The target is a DUF11 domain-containing protein from Moraxella lincolnii.

Target sequence: MPLNAQTQLVRGNVIEYHVYLTNTNNDRIRTMKANITISNGVQLLGAVSPEATMGSVDGQNFYPMPLRTQVGGQIQPILLGQYKALQWQIEDVGLNQTANVSYRVVVE

Starting nanobody (VHH) binder, numbered sequentially along its chain: QVQLQESGGGVVGPGGSLRLACAFSGRGFSRTIIAWFRQTPGEERDFVAAINGAGTPLSYGDFVEGRFTITRDNAKNTVNLQMNFLKPEDTADYYCAAAEGTSLYFYFKYWGQGTQVTVSS

The predicted pose of the binder on its target:
Amino acid sequence: MPLNAQTQLVRGNVIEYHVYLTNTNNDRIRTMKANITISNGVQLLGAVSPEATMGSVDGQNFYPMPLRTQVGGQIQPILLGQYKALQWQIEDVGLNQTANVSYRVVVE
Amino acid sequence: QVQLQESGGGVVGPGGSLRLACAFSGRGFSRTIIAWFRQTPGEERDFVAAINGAGTPLSYGDFVEGRFTITRDNAKNTVNLQMNFLKPEDTADYYCAAAEGTSLYFYFKYWGQGTQVTVSS
């Protein structure tokens, strides 16, 4: 039975994503960028590694993280679940070196 | 354009006091959230304090522990940080910053060049 042929997603399940970026271009050292979109039906939960450089609450406009809000007259970072997209800028990735970004989502 | 300039940094002994000032130029001072951050070399900036356009303090970083007071002077277009009972751990570059954004969310877009605070024994 091919277990990898079927993914079962249940509300409350946590999925950890990894994105690997390898510098295979002619550049000896390269700044690598990763862009991810948080899919409908899940929310960003945490375990964002490394810390994201930019974030978007609408999937279109990106701002330096963390975005902040006021709750009860207090400033706080917005909830991670409000982000619809994240961006990383990873500097100094050498030729044939690999950068990794990761994050967790929860199924709604 | 919005510009910020810090002043008032210096060297002080443990338990001493300093008063930092953030001079704001440009449009929108009276509506702008102003904050103080601090940074030591090799570390990320730490949030210190913020104040809204009406002059109400919004929050303080946990490490402040009641020792710092943020205030606003609309006549001089300045935001001040009174720092009392200073500890060696308070040694850092102090930056003021001005927010941009919506009523739902914002980020600190404008930054001063910083003023050094050194607390030495």

All structures and outcomes below are computed by a structural model, and none has been measured.

The binder replacement F106E makes predicted binding much weaker. In the starting design, F106 in CDR3 lies against target R68, T69 and I75 and forms a main-chain hydrogen bond with R68. The mutant has no reliable placement on the target, which suggests that a carboxylate suits this partly nonpolar site poorly despite the nearby arginine. The starting sequence remains the working design.

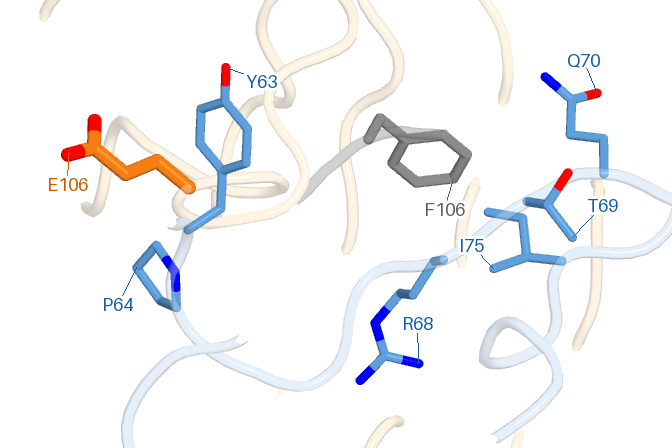
F106E overlaid on the earlier pose, with the old side chain gray, the new one orange and target residues, including R68, T69 and I75, blue. Throughout, dashed lines are the polar contacts of just the one model drawn; the text follows the consensus of the predictions, so the two can differ.

With I33M and Y105N, predicted affinity falls. Binder I33 in CDR1 only grazes target Q70 and I75, whereas Y105 in CDR3 rests on target V57, Y63 and L67. Losing that ring is a plausible cause, but the replacements are not separated and the mutant's pose is uncertain.

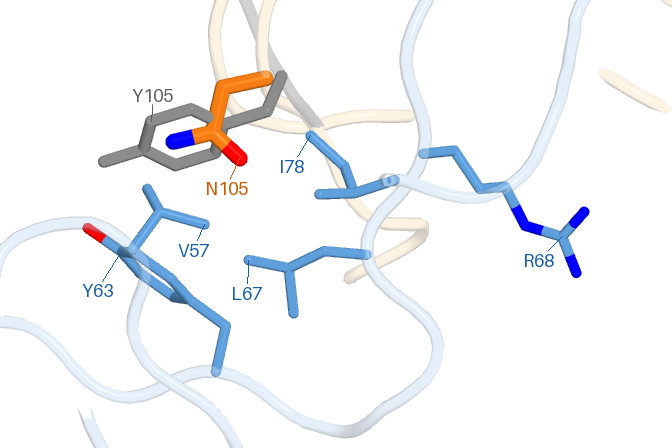
Y105N beside target V57, Y63 and L67.

Pairing F106L with Y107W raises predicted affinity, and this mutant becomes the working design. Binder L106 keeps the main-chain bond to target R68 and contacts Q70 and I75, while binder W107 covers target Y63, P64 and L67 as tyrosine did. Framework F37 and F47 now meet target P66 and R68, respectively, and binder T102 gains a backbone hydrogen bond to target Q70. Binder L104 loses its bond to target T69, and binder F108 eases off R68. The new side chains may seat CDR3 better, though neither can be credited alone.

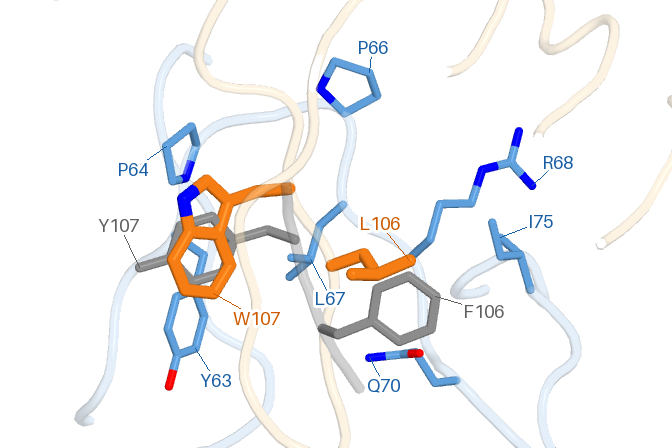
F106L and Y107W among target Y63, P64, L67, R68, Q70 and I75.

Computed binding drops sharply for Y105L, L106D and F108Y together. In the working design, Y105 contacts target Y63, L67, T69 and I78, while binder F108 only skims target P66 and R68. The mutant cannot be placed with confidence, perhaps because it both removes the ring at 105 and brings a charge next to target I75.

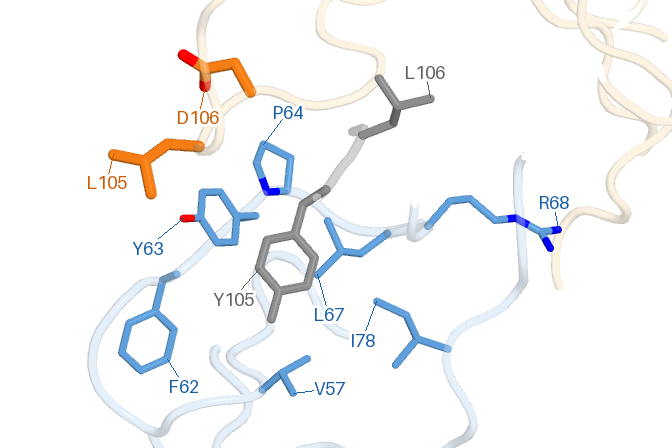
Y105L and L106D overlaid on the earlier pose, near target Y63, L67, R68 and I78.

The mutant carrying S103T and F108W is less likely to bind, by the model. At binder position 103, threonine brushes target Q70 just as serine does, and binder W108 makes fuller contact with target P66 than phenylalanine did. These contacts do not explain the decline.

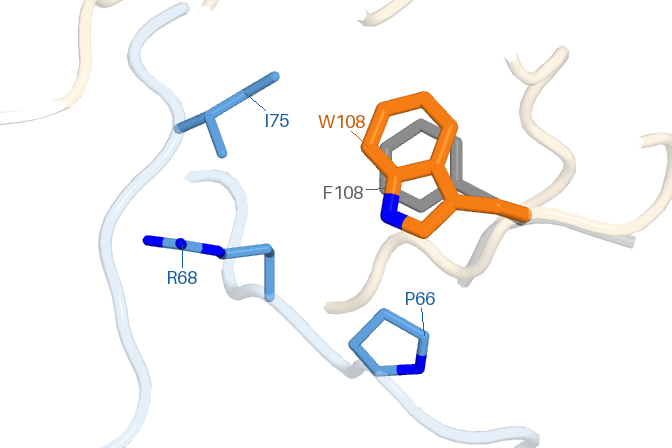
F108W with target P66, R68 and I75.

Combining Y105P, L106D and W107Y lowers predicted affinity greatly. The three original side chains span the target surface around Y63, L67 and I75, and no dependable pose emerges without them. Aspartate again replaces a nonpolar contact at binder position 106, but its share of the loss is unknown.

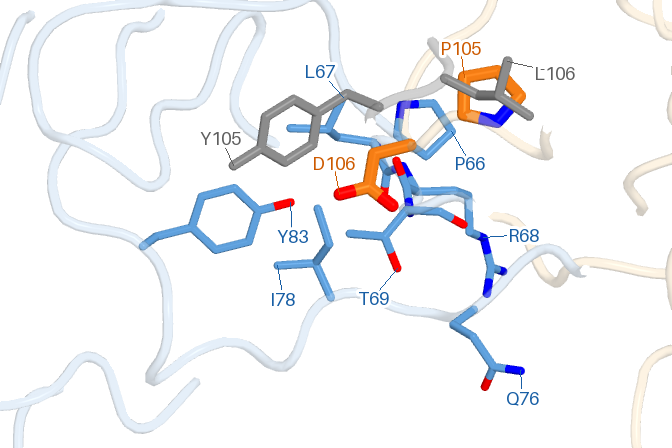
L106D and Y105P overlaid on the earlier pose, near target L67, R68, T69 and I78.

L58S leaves computed binding essentially unchanged and is not carried forward. Leucine and serine at this CDR2 position both touch target I75, so the larger hydrophobic side chain appears dispensable.

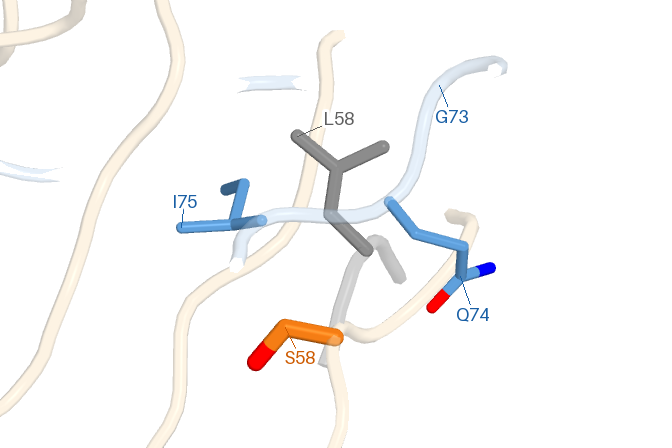
L58S beside target G73, Q74 and I75.

Predicted binding is far weaker with T102Y, Y105E and F108W. Binder T102 had bonded through backbone to target Q70, and binder F108 had made only light contact; the new contacts are unresolved. Glutamate at 105 would face the nonpolar target L67 and I78, a likely mismatch, although the other replacements may contribute.

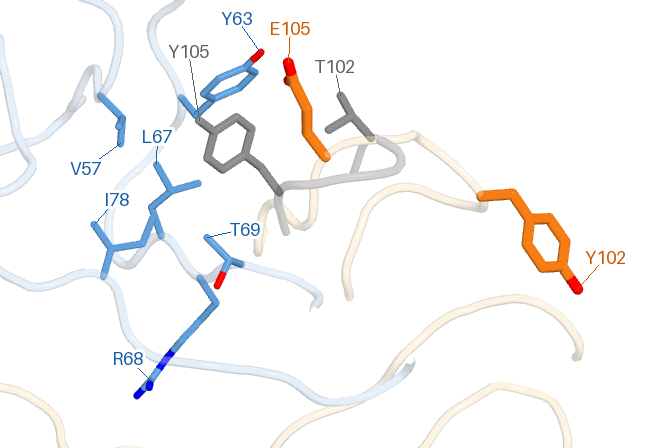
Y105E and T102Y overlaid on the earlier pose, near target Y63, L67, T69 and I78.

For Y105P alone, predicted affinity falls steeply, and the model finds no convincing pose. Proline is smaller than tyrosine and restricts the backbone. With the rest of the loop unchanged, it probably cannot cover the surface formed by target Y63, L67, T69 and I78.

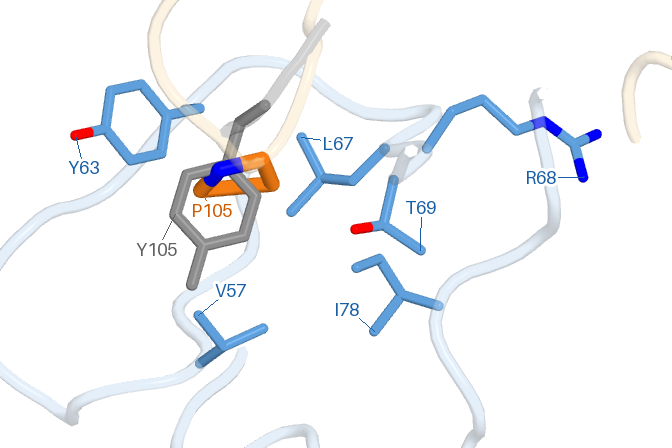
Y105P with target V57, Y63, L67, T69 and I78.

T102Y with S103T sends computed binding down. Binder position 102 loses its backbone hydrogen bond to target Q70, and both new residues merely graze that glutamine. Binder L104 gains contact with target T69, which apparently does not compensate.

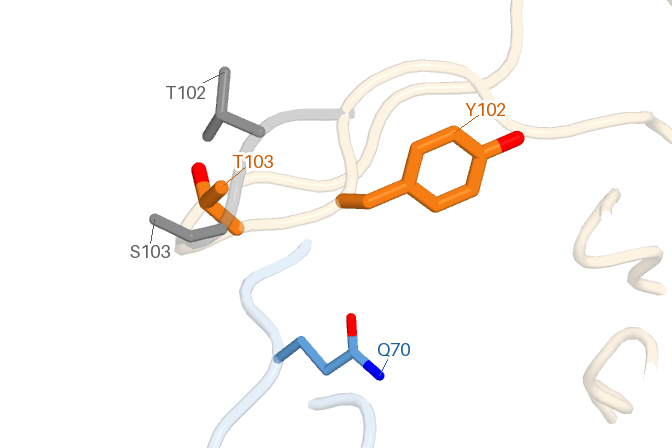
T102Y and S103T near target Q70, with the old binder overlaid on the new pose.

The Y105S mutant is much less likely to bind, by the model. No trustworthy pose is found, and serine presumably leaves bare the patch around target Y63, L67 and I78 that the ring covered. A hydroxyl alone does not seem to stand in for tyrosine.

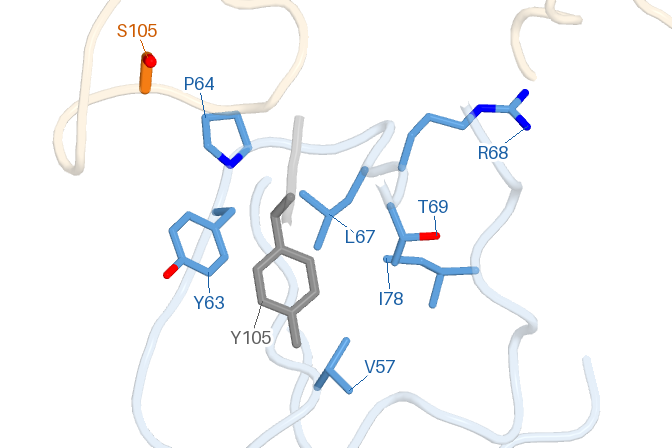
Y105S overlaid on the earlier pose, near target Y63, L67, T69 and I78.

Y105R weakens predicted binding severely. Arginine has the length that serine lacks, yet its placement is also unresolved. It would bring a charge to the same largely nonpolar patch, close to target R68, so reach alone appears insufficient.

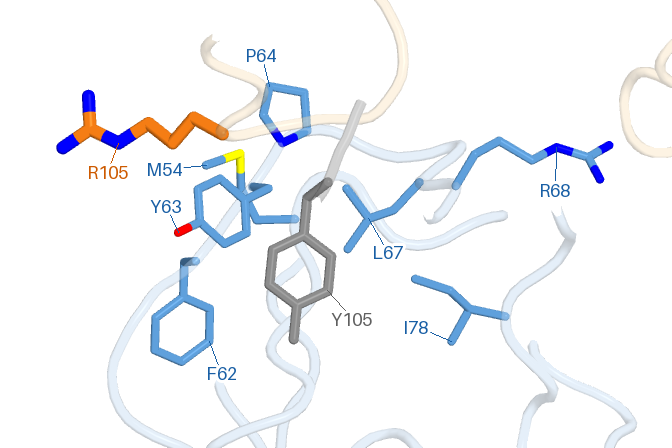
Y105R overlaid on the earlier pose, near target Y63, L67, R68 and I78.

With S59D, L106F and F108I, computed binding goes down by a large margin. Binder D59 in CDR2 contacts target I75 more fully than serine did, while binder I108 hardly reaches target R68. The restored F106 lies on target R68, T69 and I75, as at the start, and binder L104 regains its bond to T69. Binder F37 shifts from target P66 to R68, binder F47 loses R68, and binder T102 trades its bond to target Q70 for contact with Y63. This partial return to the starting arrangement may underlie the loss, but no replacement is isolated.

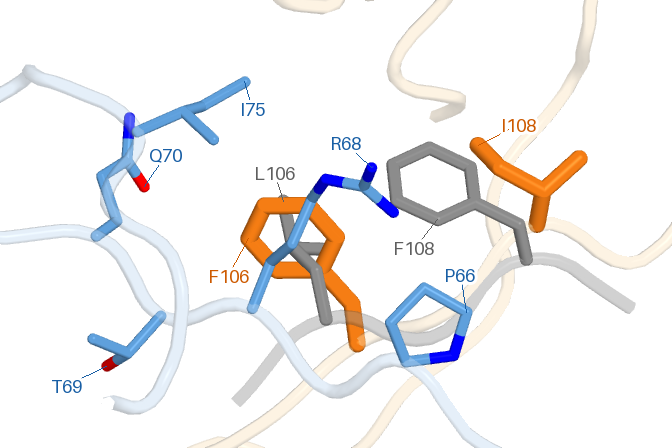
L106F and F108I among target P66, R68, T69, Q70 and I75.

Predicted affinity falls a long way when L58I accompanies Y105R. Binder L58 had touched target I75, but the pose is too uncertain to show what isoleucine does. Y105R causes a large loss by itself and probably accounts for this one.

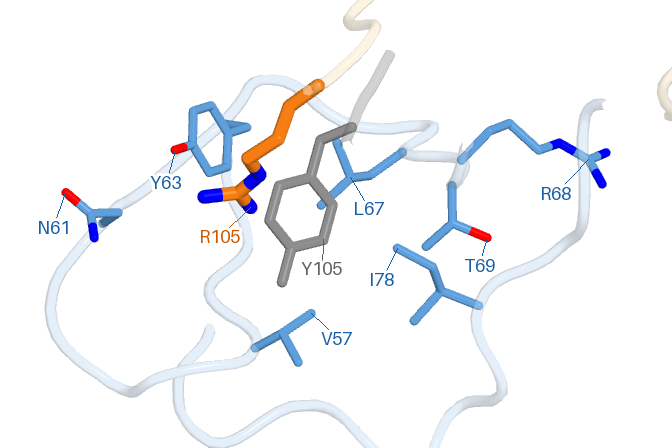
Y105R overlaid on the earlier pose, near target V57, Y63, L67 and I78.

Combining L58S, L104Y and Y105P makes predicted binding stronger, and all three enter the working design. Binder L104 had shared a main-chain hydrogen bond with target Q70; Y104 instead lies against target V57, T69 and I78 and hydrogen-bonds to Q82. Binder P105 sits on target V57, Y63 and L67, and binder S58 still touches target I75. Binder I33 and A50 also reach I75, and binder L106 adds contact with target R68. The binder loses the T102 bond to target Q70, the W107 contact with target L67 and the W111 contact with target P66.

Y105P alone was strongly unfavorable and L58S alone neutral, so the result depends on context. A reasonable inference is that Y104 takes over target T69 and I78 from the former Y105, leaving a smaller space that proline can fill.

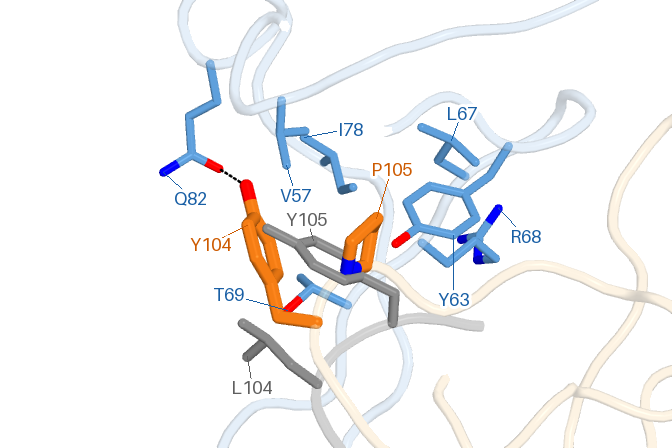
Y105P and L104Y among target V57, Y63, L67, T69, I78 and Q82.

Y104F and F108Y together lower predicted affinity. Binder F104 touches target V57, I78 and Q82 but loses the T69 contact and the hydrogen bond to Q82. Binder Y108 settles against target R68, and binder S103 gains backbone bonds to target T69 and Q70. The missing hydroxyl at 104 may outweigh these gains, though F108Y could also be responsible.

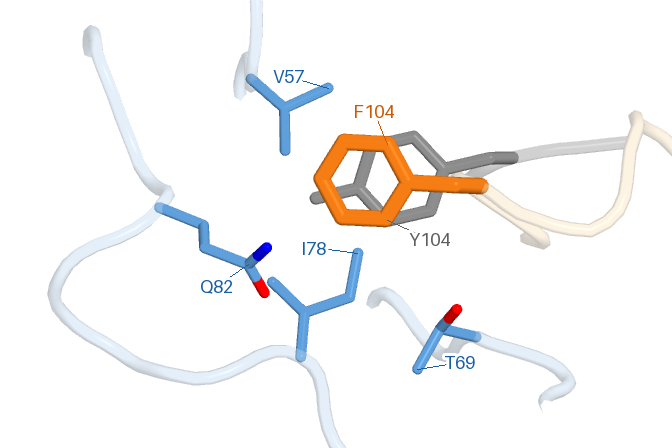
Y104F with target V57, T69, I78 and Q82.

By the model, Y104D makes the nanobody far less likely to bind. Its position on the target becomes uncertain. A short, charged aspartate probably can neither cover target V57 and I78 nor reach Q82 as tyrosine does.

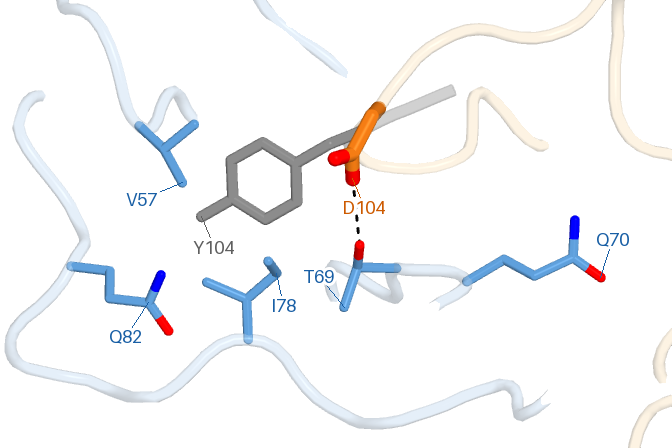
Y104D beside target V57, T69, I78 and Q82.

Computed binding goes down sharply with L106Q. Leucine had nestled among target R68, T69, Q70 and I75, and the mutant has no well-defined pose. Glutamine could in principle keep the main-chain bond to R68, so the loss points to a need for a nonpolar side chain.

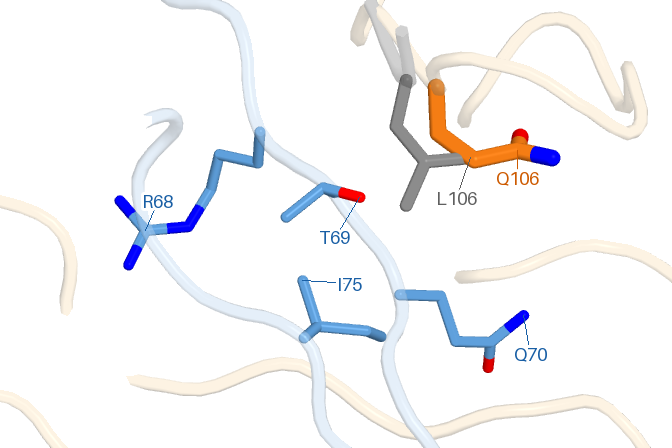
L106Q overlaid on the earlier pose, near target R68, T69, Q70 and I75.

With G53S, predicted affinity rises, and the replacement joins the working design. Neither residue at this CDR2 position makes a persistent target contact. However, binder P57 now meets target G73, binder S58 exchanges its contact with target I75 for a backbone hydrogen bond to Q74, and binder S59 bonds to the backbone of target I75. Serine may act indirectly, by restricting a loop that glycine leaves flexible.

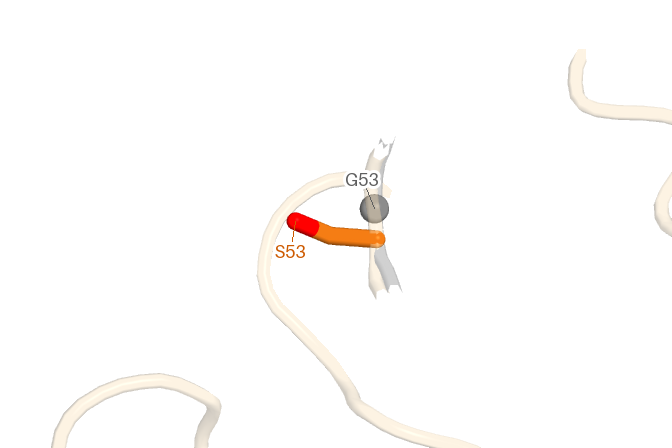
G53S, with no target residue close enough to be drawn.

The best design overall carries G53S, L58S, L104Y, Y105P, F106L and Y107W. Its predicted binding is much stronger than that of the starting design, and its interface is modelled with moderate confidence.

Final sequence: QVQLQESGGGVVGPGGSLRLACAFSGRGFSRTIIAWFRQTPGEERDFVAAINSAGTPSSYGDFVEGRFTITRDNAKNTVNLQMNFLKPEDTADYYCAAAEGTSYPLWFKYWGQGTQVTVSS

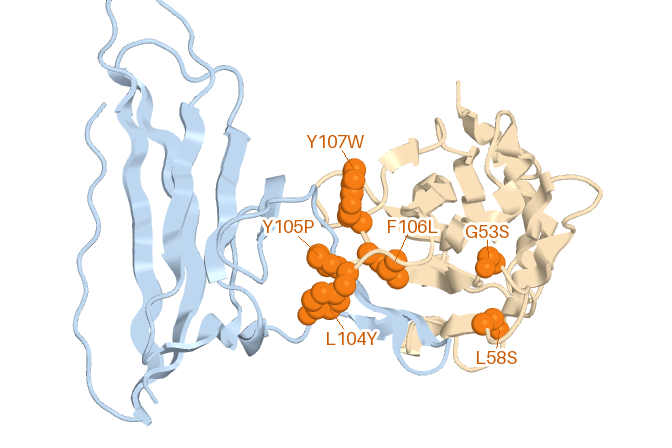
The whole final complex, with the target pale blue, the binder pale orange and side chains that differ from the start as orange spheres.

The predictions favor a binder whose CDR3 positions 104 to 107 present aromatic and nonpolar side chains. Tyrosine is preferred at 104, where it covers target V57, T69 and I78 and bonds to Q82. Binder position 105 faces target Y63 and L67 and favors tyrosine when 104 is leucine; proline succeeds only in the combination that includes Y104. Leucine at 106, introduced together with tryptophan at 107, contacts target I75 and pairs its backbone with R68, while the tryptophan covers target Y63 and P64.

Around this core, the model favors serine at binder position 53, with hydrogen bonds from binder S58 and S59 to target Q74 and I75. The framework also takes part, although it is never varied: binder F37 and W111 meet target P66, binder F47 meets target R68, and binder R45 forms a salt bridge with target E51.

The predictions argue against aspartate at binder position 104, charged or small polar residues at 105, and acidic or polar residues at 106. Every mutant that alters binder T102, S103 or F108 also has weaker predicted binding, though none of those replacements is tested alone.